Reshaping a minibinder against the Peptococcus phage tail assembly chaperone

The binder covers a mostly helical face of the phage tail assembly chaperone (TAC) from Peptococcus, where nonpolar side chains lie among polar and acidic ones. All structures here are computed, and every verdict on binding is a prediction drawn from them rather than a measurement.

Target sequence: MKTIELKKSTLEFDIAGTTYTIDLADEQIKKYLTFLENLTADGQLLAERQDAAVVEDSRDMIIQAFDVFFGEGSGKNLYDTCGRSAYVALDVLAQVVDELTAHIGDTASARFNKYLGK

Starting binder, 65 residues: SDEEEIIGIMRYFLVIKMKLLEFRLKEVENSDDSDEEYKKKTIKEIREEMRPVKERIKEAEEKLQ

Co-folded model of the target and the binder:
């Protein structure tokens, strides 16, 4: 009898004592990378604004990002955990993105790069 | 202040954009794609996109000091 061990297909984060999990199925990775492209384009437009709505719009984008990565409902929970501060939540999001892209780059082949609109 | 908070938020979005650009650059550089001219052009385009983002991050950091 031969046993084949399954590699882990999730990425887990401990954020303030709660575990959040990113599903790394191939279709989910495509979704995350596409979403990140849109997020950075929208964030670049925000970087050109100086009005008070920047904070509110940033909050909404951050909550959406967490919902995309961790599942619906996660974004509001994380925003509340971050003291309802868009700045603190963004710091968390930047760290999640850093770890996610590092993990994909370590385990993913060049084939995922072809899905980012080569 | 409100101004500092907005600048800090903008800085983090730019940092996230840099992370994504760095990921794209690494994936292209490590690609075994046989079209070397396409690869060189793509690397150049990514680096040109990175430069203004780096400059804006530095400007934001200076304002937050």
């Amino acid at each position: 009898m031969k046993t084949i061990e399954l590699k882990k297909s999730t990425l887990e984060f401990d954020i303030a004592g709660t575990t959040y999990t990113i599903d790394l199925a191939d279709e989910q990775i495509k979704k995350y990378l596409t979403f990140l492209e849109n997020l950075t384009a929208d964030g670049q437009l925000l970087a050109e604004r100086q009005d008070a709505a920047v904070v509110e719009d940033s909050r909404d984008m951050i909550i959406q990002a967490f919902d995309v990565f961790f599942g619906e409902g996660s974004g509001k929970n994380l925003y509340d955990t971050c003291g309802r501060s868009a700045y603190v939540a963004l710091d968390v999001l930047a760290q999640v993105v850093d770890e996610l892209t590092a993990h994909i780059g370590d385990t993913a082949s060049a084939r995922f790069n072809k899905y980012l609109g080569k | 202040s409100d101004e500092e908070e907005i600048i800090g938020i903008m800085r983090y979005f730019l940092v996230i954009k840099m992370k994504l650009l760095e990921f794209r650059l690494k994936e292209v550089e490590n690609s075994d794609d046989s079209d070397e001219e396409y690869k060189k052009k793509t690397i150049k385009e990514i680096r040109e996109e990175m430069r203004p983002v780096k400059e804006r991050i530095k400007e934001a950091e200076e304002k937050l000091q």

The binder's first helix supplies most contacts, running from target V54 and V55 past L90 to L33 and I104. Each mutant carries replacements in the binder and is compared with the reference, the best design so far.

1. In terms of predicted binding, F13W is a large improvement over the starting design. Binder F13 lies against target L39, G43, L46, M61 and L90. Tryptophan keeps these neighbors, reaches I62 and hydrogen-bonds to S58. Its larger ring probably fills the pocket better while offering an NH that phenylalanine lacks. This mutant becomes the reference.

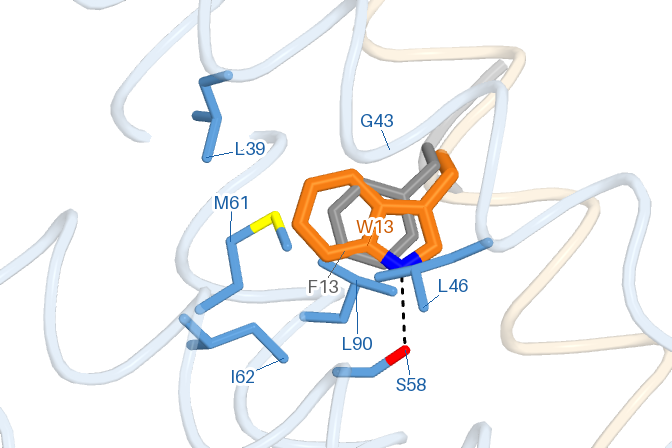
F13W among target L39, L46, S58, M61, I62 and L90, with the old side chain gray, the new one orange and target residues blue. Only one of the repeated predictions is pictured each time, with dashes for its possible hydrogen bonds; the text goes by what most predictions agree on, which may be fewer bonds.

2. With I9Q/R24E, the binder is predicted to bind far less readily. Binder I9 rests on target V55, Y87 and L90, while R24 only grazes target E37. The mutant has no reliable placement. A polar amide on a nonpolar patch could be responsible, as could a new negative charge near E37.

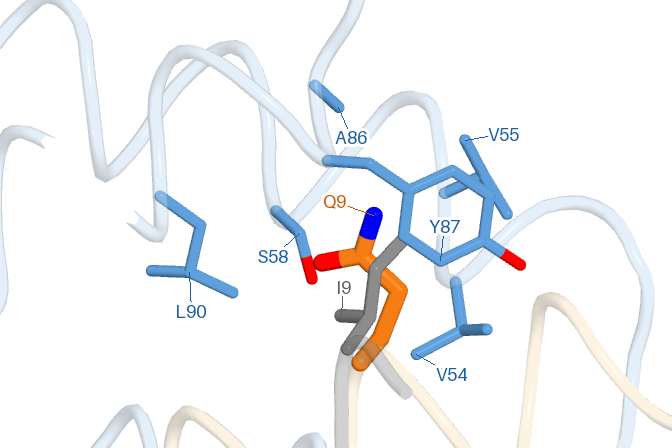
I9Q beside target V55, Y87 and L90.

3. According to the structural model, W13I/L14W sharply decreases binding, and no dependable complex emerges. Isoleucine cannot supply the ring or the hydrogen bond of binder W13, and tryptophan adds bulk where L14 meets target A47. Either may contribute.

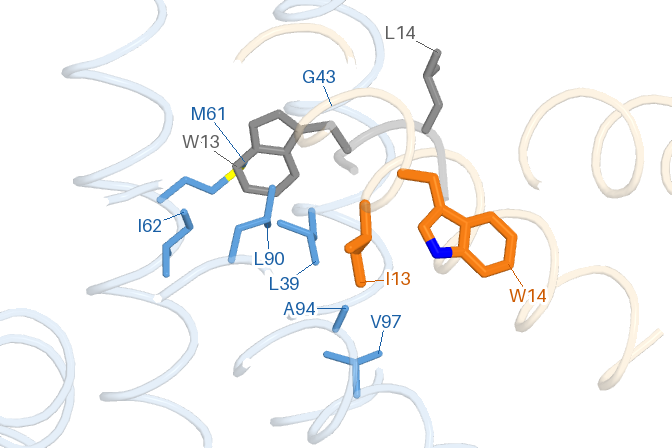
W13I/L14W with target L39, G43, M61, I62 and L90.

4. With V28A in place, the target is predicted to be engaged better. Neither valine nor alanine at this first-helix position makes lasting contact with it. Elsewhere, binder I16 gains target V97 and binder K17 stops packing against target Q44. The effect seems indirect, perhaps reflecting alanine's preference for helices. The reference now carries F13W/V28A.

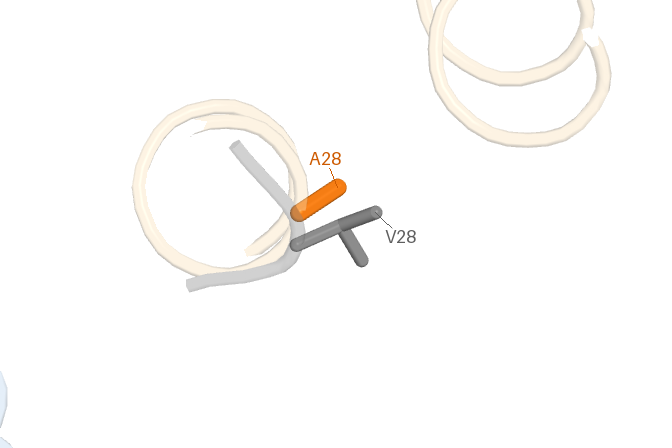
V28A, with no target residue close enough to draw.

5. E5Q/F23I is a large step backward in predicted binding. Binder F23 spans target L33, T101, I104 and G105, whereas isoleucine reaches only T101 and F112. Binder position 5 leaves target V55 to brush S85 and Y87, and binder I16 loses target V97. Losing the broad ring is a plausible cause, though the replacements are not separated.

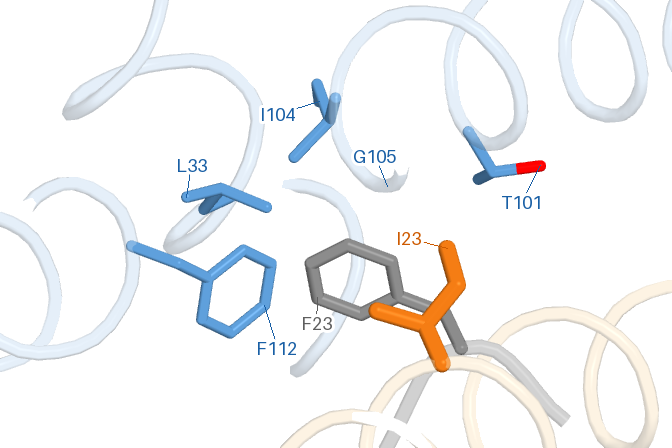
F23I with target L33, T101, I104, G105 and F112.

6. The L20M/R56M mutant is expected to bind about as before. Methionine, also nonpolar, keeps the contacts of binder L20 with target L36, E37 and T40. On the binder's second helix, M56 still touches target E48 but gives up arginine's salt bridge to it and hydrogen bond to the A47 backbone. Those polar links appear dispensable in this pairing, and the reference stands.

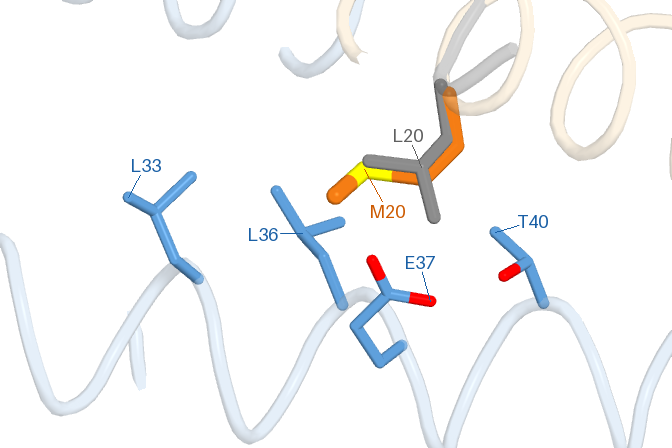
L20M beside target L33, L36, E37 and T40.

7. In the model, I16S greatly weakens binding. Binder I16 sits on target L90, L93, A94 and V97, and with serine the binder finds no convincing position. A small hydroxyl side chain probably leaves this nonpolar patch poorly covered.

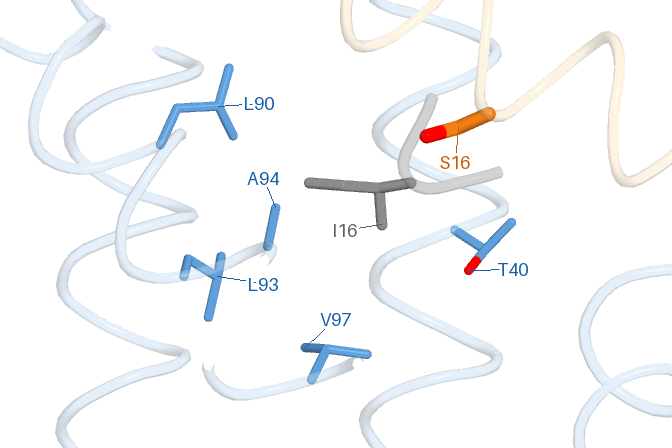
I16S facing target L90, L93, A94 and V97.

8. With Y12E/W13F, predicted engagement is far worse. Binder position 12 stays against target Y87, L90 and D91, but its hydrogen bond to D91 gives way to a close pairing of negative charges. Phenylalanine at 13 loses target S58 and I62. A new hydrogen bond from binder N30 to target S109 does not compensate. Undoing the favorable F13W is a likely cost.

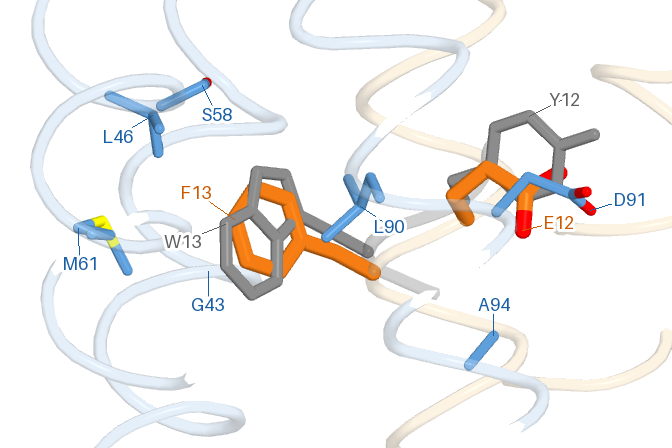
Y12E/W13F with target L46, S58, M61, L90 and D91.

9. For modeled binding, G8M/W13F is a major setback. Methionine packs against target Y87, which binder G8 hardly reaches, while binder I9 loses that contact. Phenylalanine at 13 touches target S58 but cannot hydrogen-bond to it, and misses I62. W13F is shared with the previous mutant, which strengthens the suspicion that the tryptophan matters.

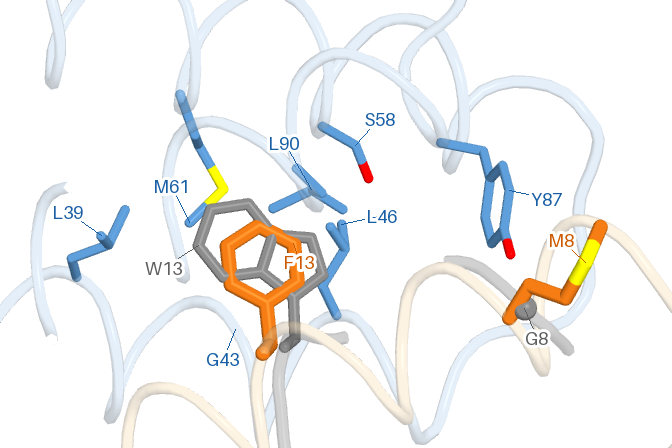
G8M/W13F with target L39, S58, M61, Y87 and L90.

10. Carrying I6V/Y12E, the binder is predicted to bind much as before. Binder position 6 only skims target D51 and V55 with either side chain. Glutamate at 12 again keeps tyrosine's packing partners but loses the hydrogen bond to target D91. Its tolerance here points to W13F as the main liability in mutant 8. Neither replacement is kept.

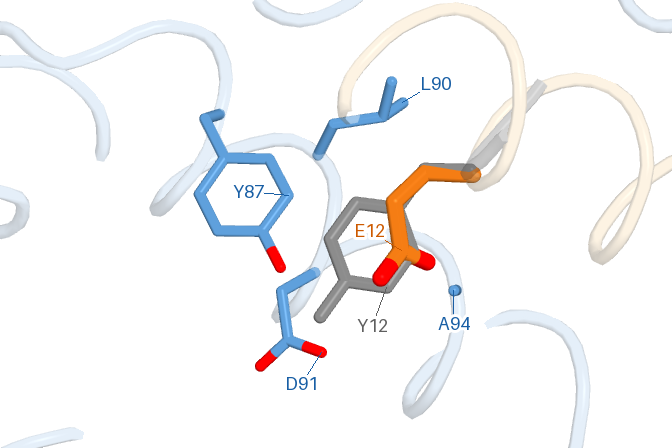
Y12E beside target Y87, L90, D91 and A94.

11. According to the model, Y12K decreases binding. Lysine keeps target Y87, L90 and D91 as neighbors and trades the hydrogen bond to D91 for a salt bridge. Binder K19 gains target A94, and binder I9 loses target L90. These contacts do not readily explain why a complementary charge fares worse than glutamate did.

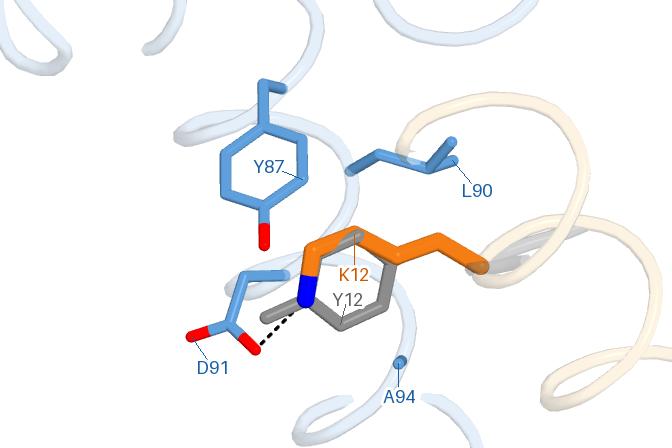
Y12K beside target Y87, L90, D91 and A94.

12. With K17I in place, the target is expected to be engaged worse. Binder K17 lies on target T40, whereas isoleucine meets G43 and Q44. Other contacts rearrange, with binder I9 losing target Y87 and binder I16 losing V97, despite gains elsewhere. A long, flexible side chain may suit this polar spot better than a branched hydrophobic one.

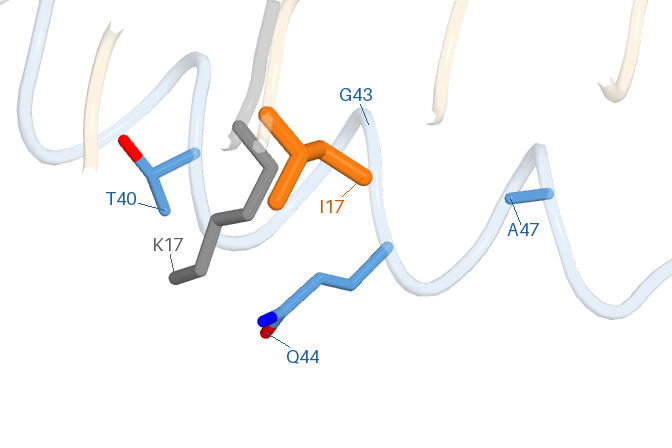
K17I near target T40, G43, Q44 and A47.

13. M10G/L20F is an improvement in predicted binding. Glycine nearly abandons the contact of binder M10 with target A47, while phenylalanine keeps leucine's partners, target L36, E37 and T40. Binder I6, W13 and L14 gain target V54, L93 and Q44, respectively. Less bulk at 10 and a broader ring at 20 may seat the helix better, but neither can be credited alone. Both join F13W/V28A in the reference.

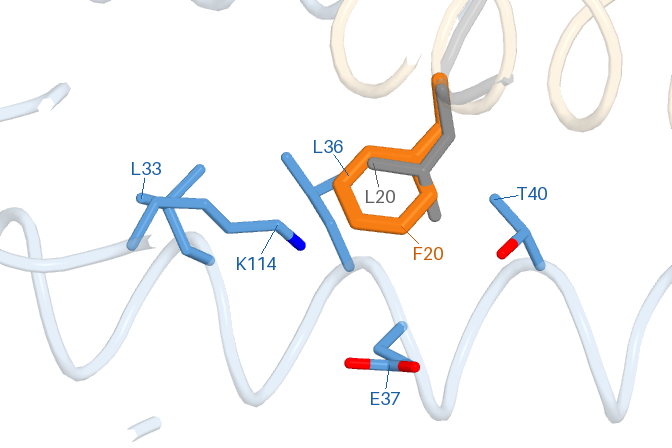
L20F against target L33, L36, E37 and T40.

14. With Y12E alone, the binder is predicted to bind about as readily as the reference. Glutamate packs on target Y87 and L90, loses the hydrogen bond to D91 and sits near its like charge. That bond evidently adds little in the model, although tyrosine is retained.

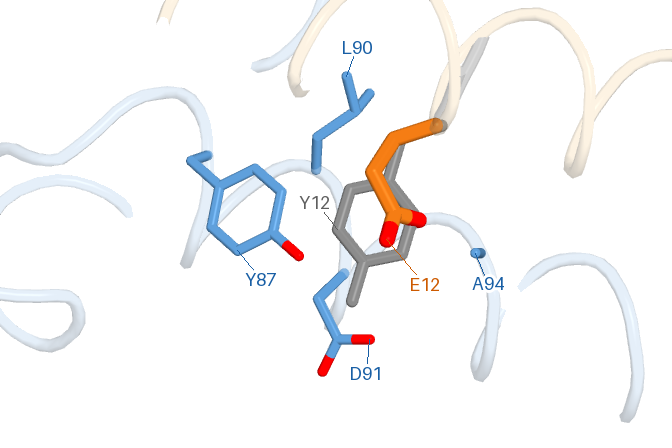
Y12E with target Y87, L90, D91 and A94.

15. The structural model indicates that F23D/R24N decreases binding. Aspartate only brushes target T101 and G105, losing the ring's contacts with L33 and I104. Asparagine gives up the faint contact of binder R24 with target E37. As in mutant 5, lost nonpolar packing at 23 is the likelier cause, though it is not isolated.

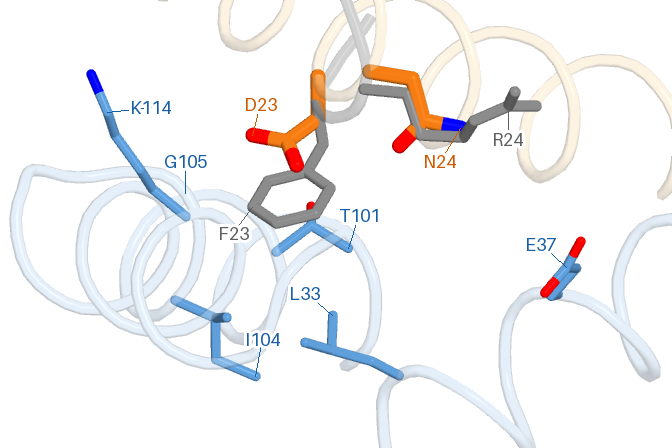
F23D/R24N with target L33, E37, T101, I104 and G105.

16. With E27M, the target is predicted to be engaged about equally well. Binder E27 grazes target G105, and methionine adds only a light touch on F112, while binder K26 comes to rest on G105. This position seems too peripheral for a hydrophobic side chain to help, and E27 stays.

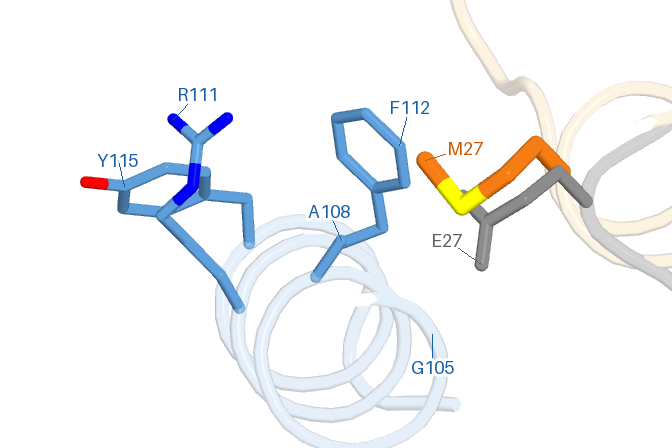
E27M near target G105 and F112.

17. In terms of predicted binding, W13E is a large step backward. Glutamate loses nearly all the pocket contacts of binder W13, instead touching target L45 and L46 and hydrogen-bonding to the backbone of L46 and A47. The binder shifts, and its I6, L14 and F20 lose contacts. The largely nonpolar pocket probably cannot accommodate a charge.

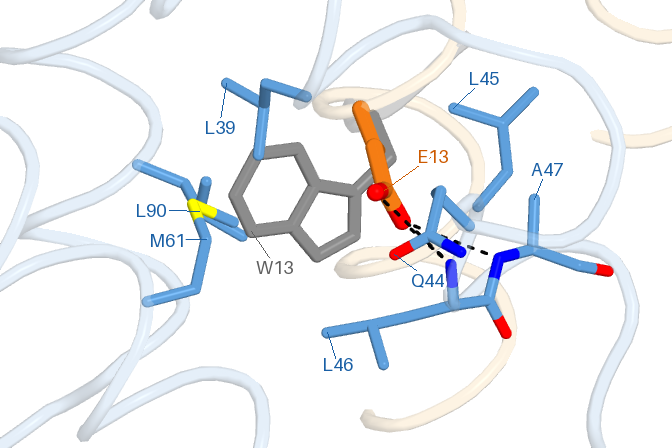
W13E with target L39, L45, L46, A47, M61 and L90.

18. The D2E/Y12E mutant is expected to bind as before. Binder D2 has no persistent target contact, and the longer glutamate just reaches target A52. Position 12 again packs on target Y87 and L90 without the hydrogen bond to D91. Binder I9 loses target L90, as in mutant 11, so that loss alone is a poor guide. The reference is unchanged.

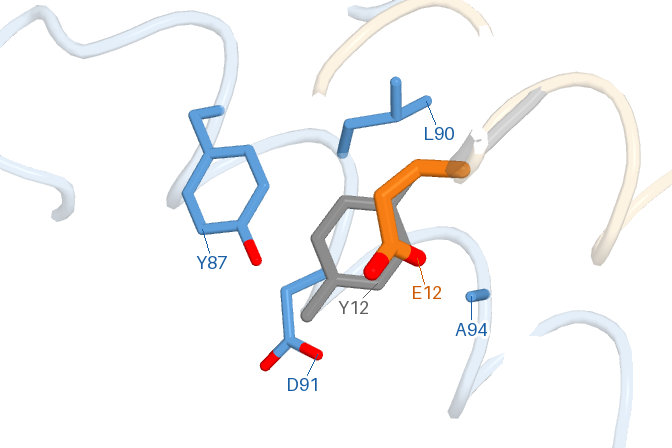
Y12E near target Y87, L90, D91 and A94.

19. According to the model, F20P strongly decreases binding. Proline keeps target T40 but loses L36 and E37, and binder F23 loses target L33 and T101. Lacking a backbone NH, proline probably distorts the helix as well as covering less surface.

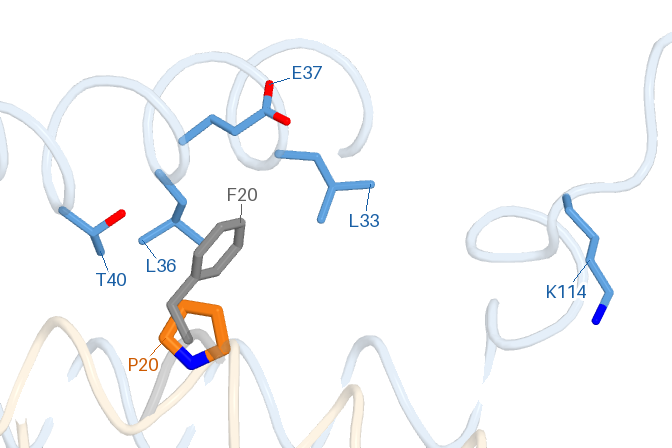
F20P beside target L33, L36, E37 and T40.

The best design is mutant 13, carrying M10G/F13W/L20F/V28A. It is predicted to bind far better than the starting design, with a confidently modeled interface.

Final binder: SDEEEIIGIGRYWLVIKMKFLEFRLKEAENSDDSDEEYKKKTIKEIREEMRPVKERIKEAEEKLQ

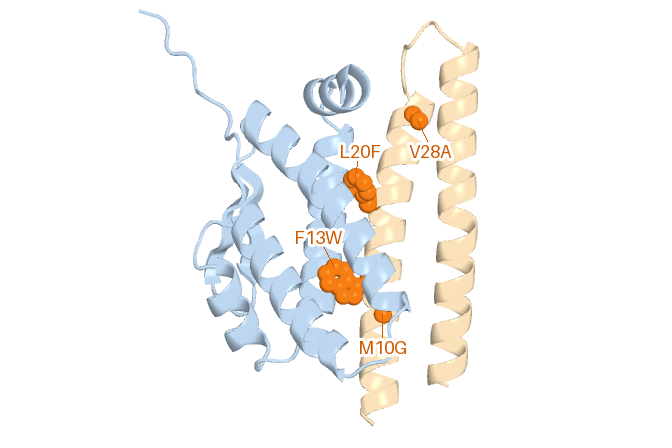
The final complex, target pale blue and binder pale orange, with side chains that differ from the start as orange spheres.

The predictions favor an unbroken helix that presents a nonpolar stripe to this target. Its center is tryptophan at binder position 13, filling the pocket around target L39, L46, M61, I62 and L90 and hydrogen-bonding to S58. Isoleucine at 16 covers target L93, A94 and V97, and a sizable hydrophobic residue at 20 covers L36, E37 and T40. Paired replacements also suggest keeping isoleucine at 9 and phenylalanine at 23. Lysine is preferred to isoleucine at 17 and alanine to valine at 28, while glycine at 10 is favored in combination with phenylalanine at 20.

Binder positions 12 and 27 tolerate some change, and a salt bridge to target D91 is no guarantee of a gain. The predictions argue against smaller or charged residues at 13, serine at 16, lysine at 12 and proline at 20.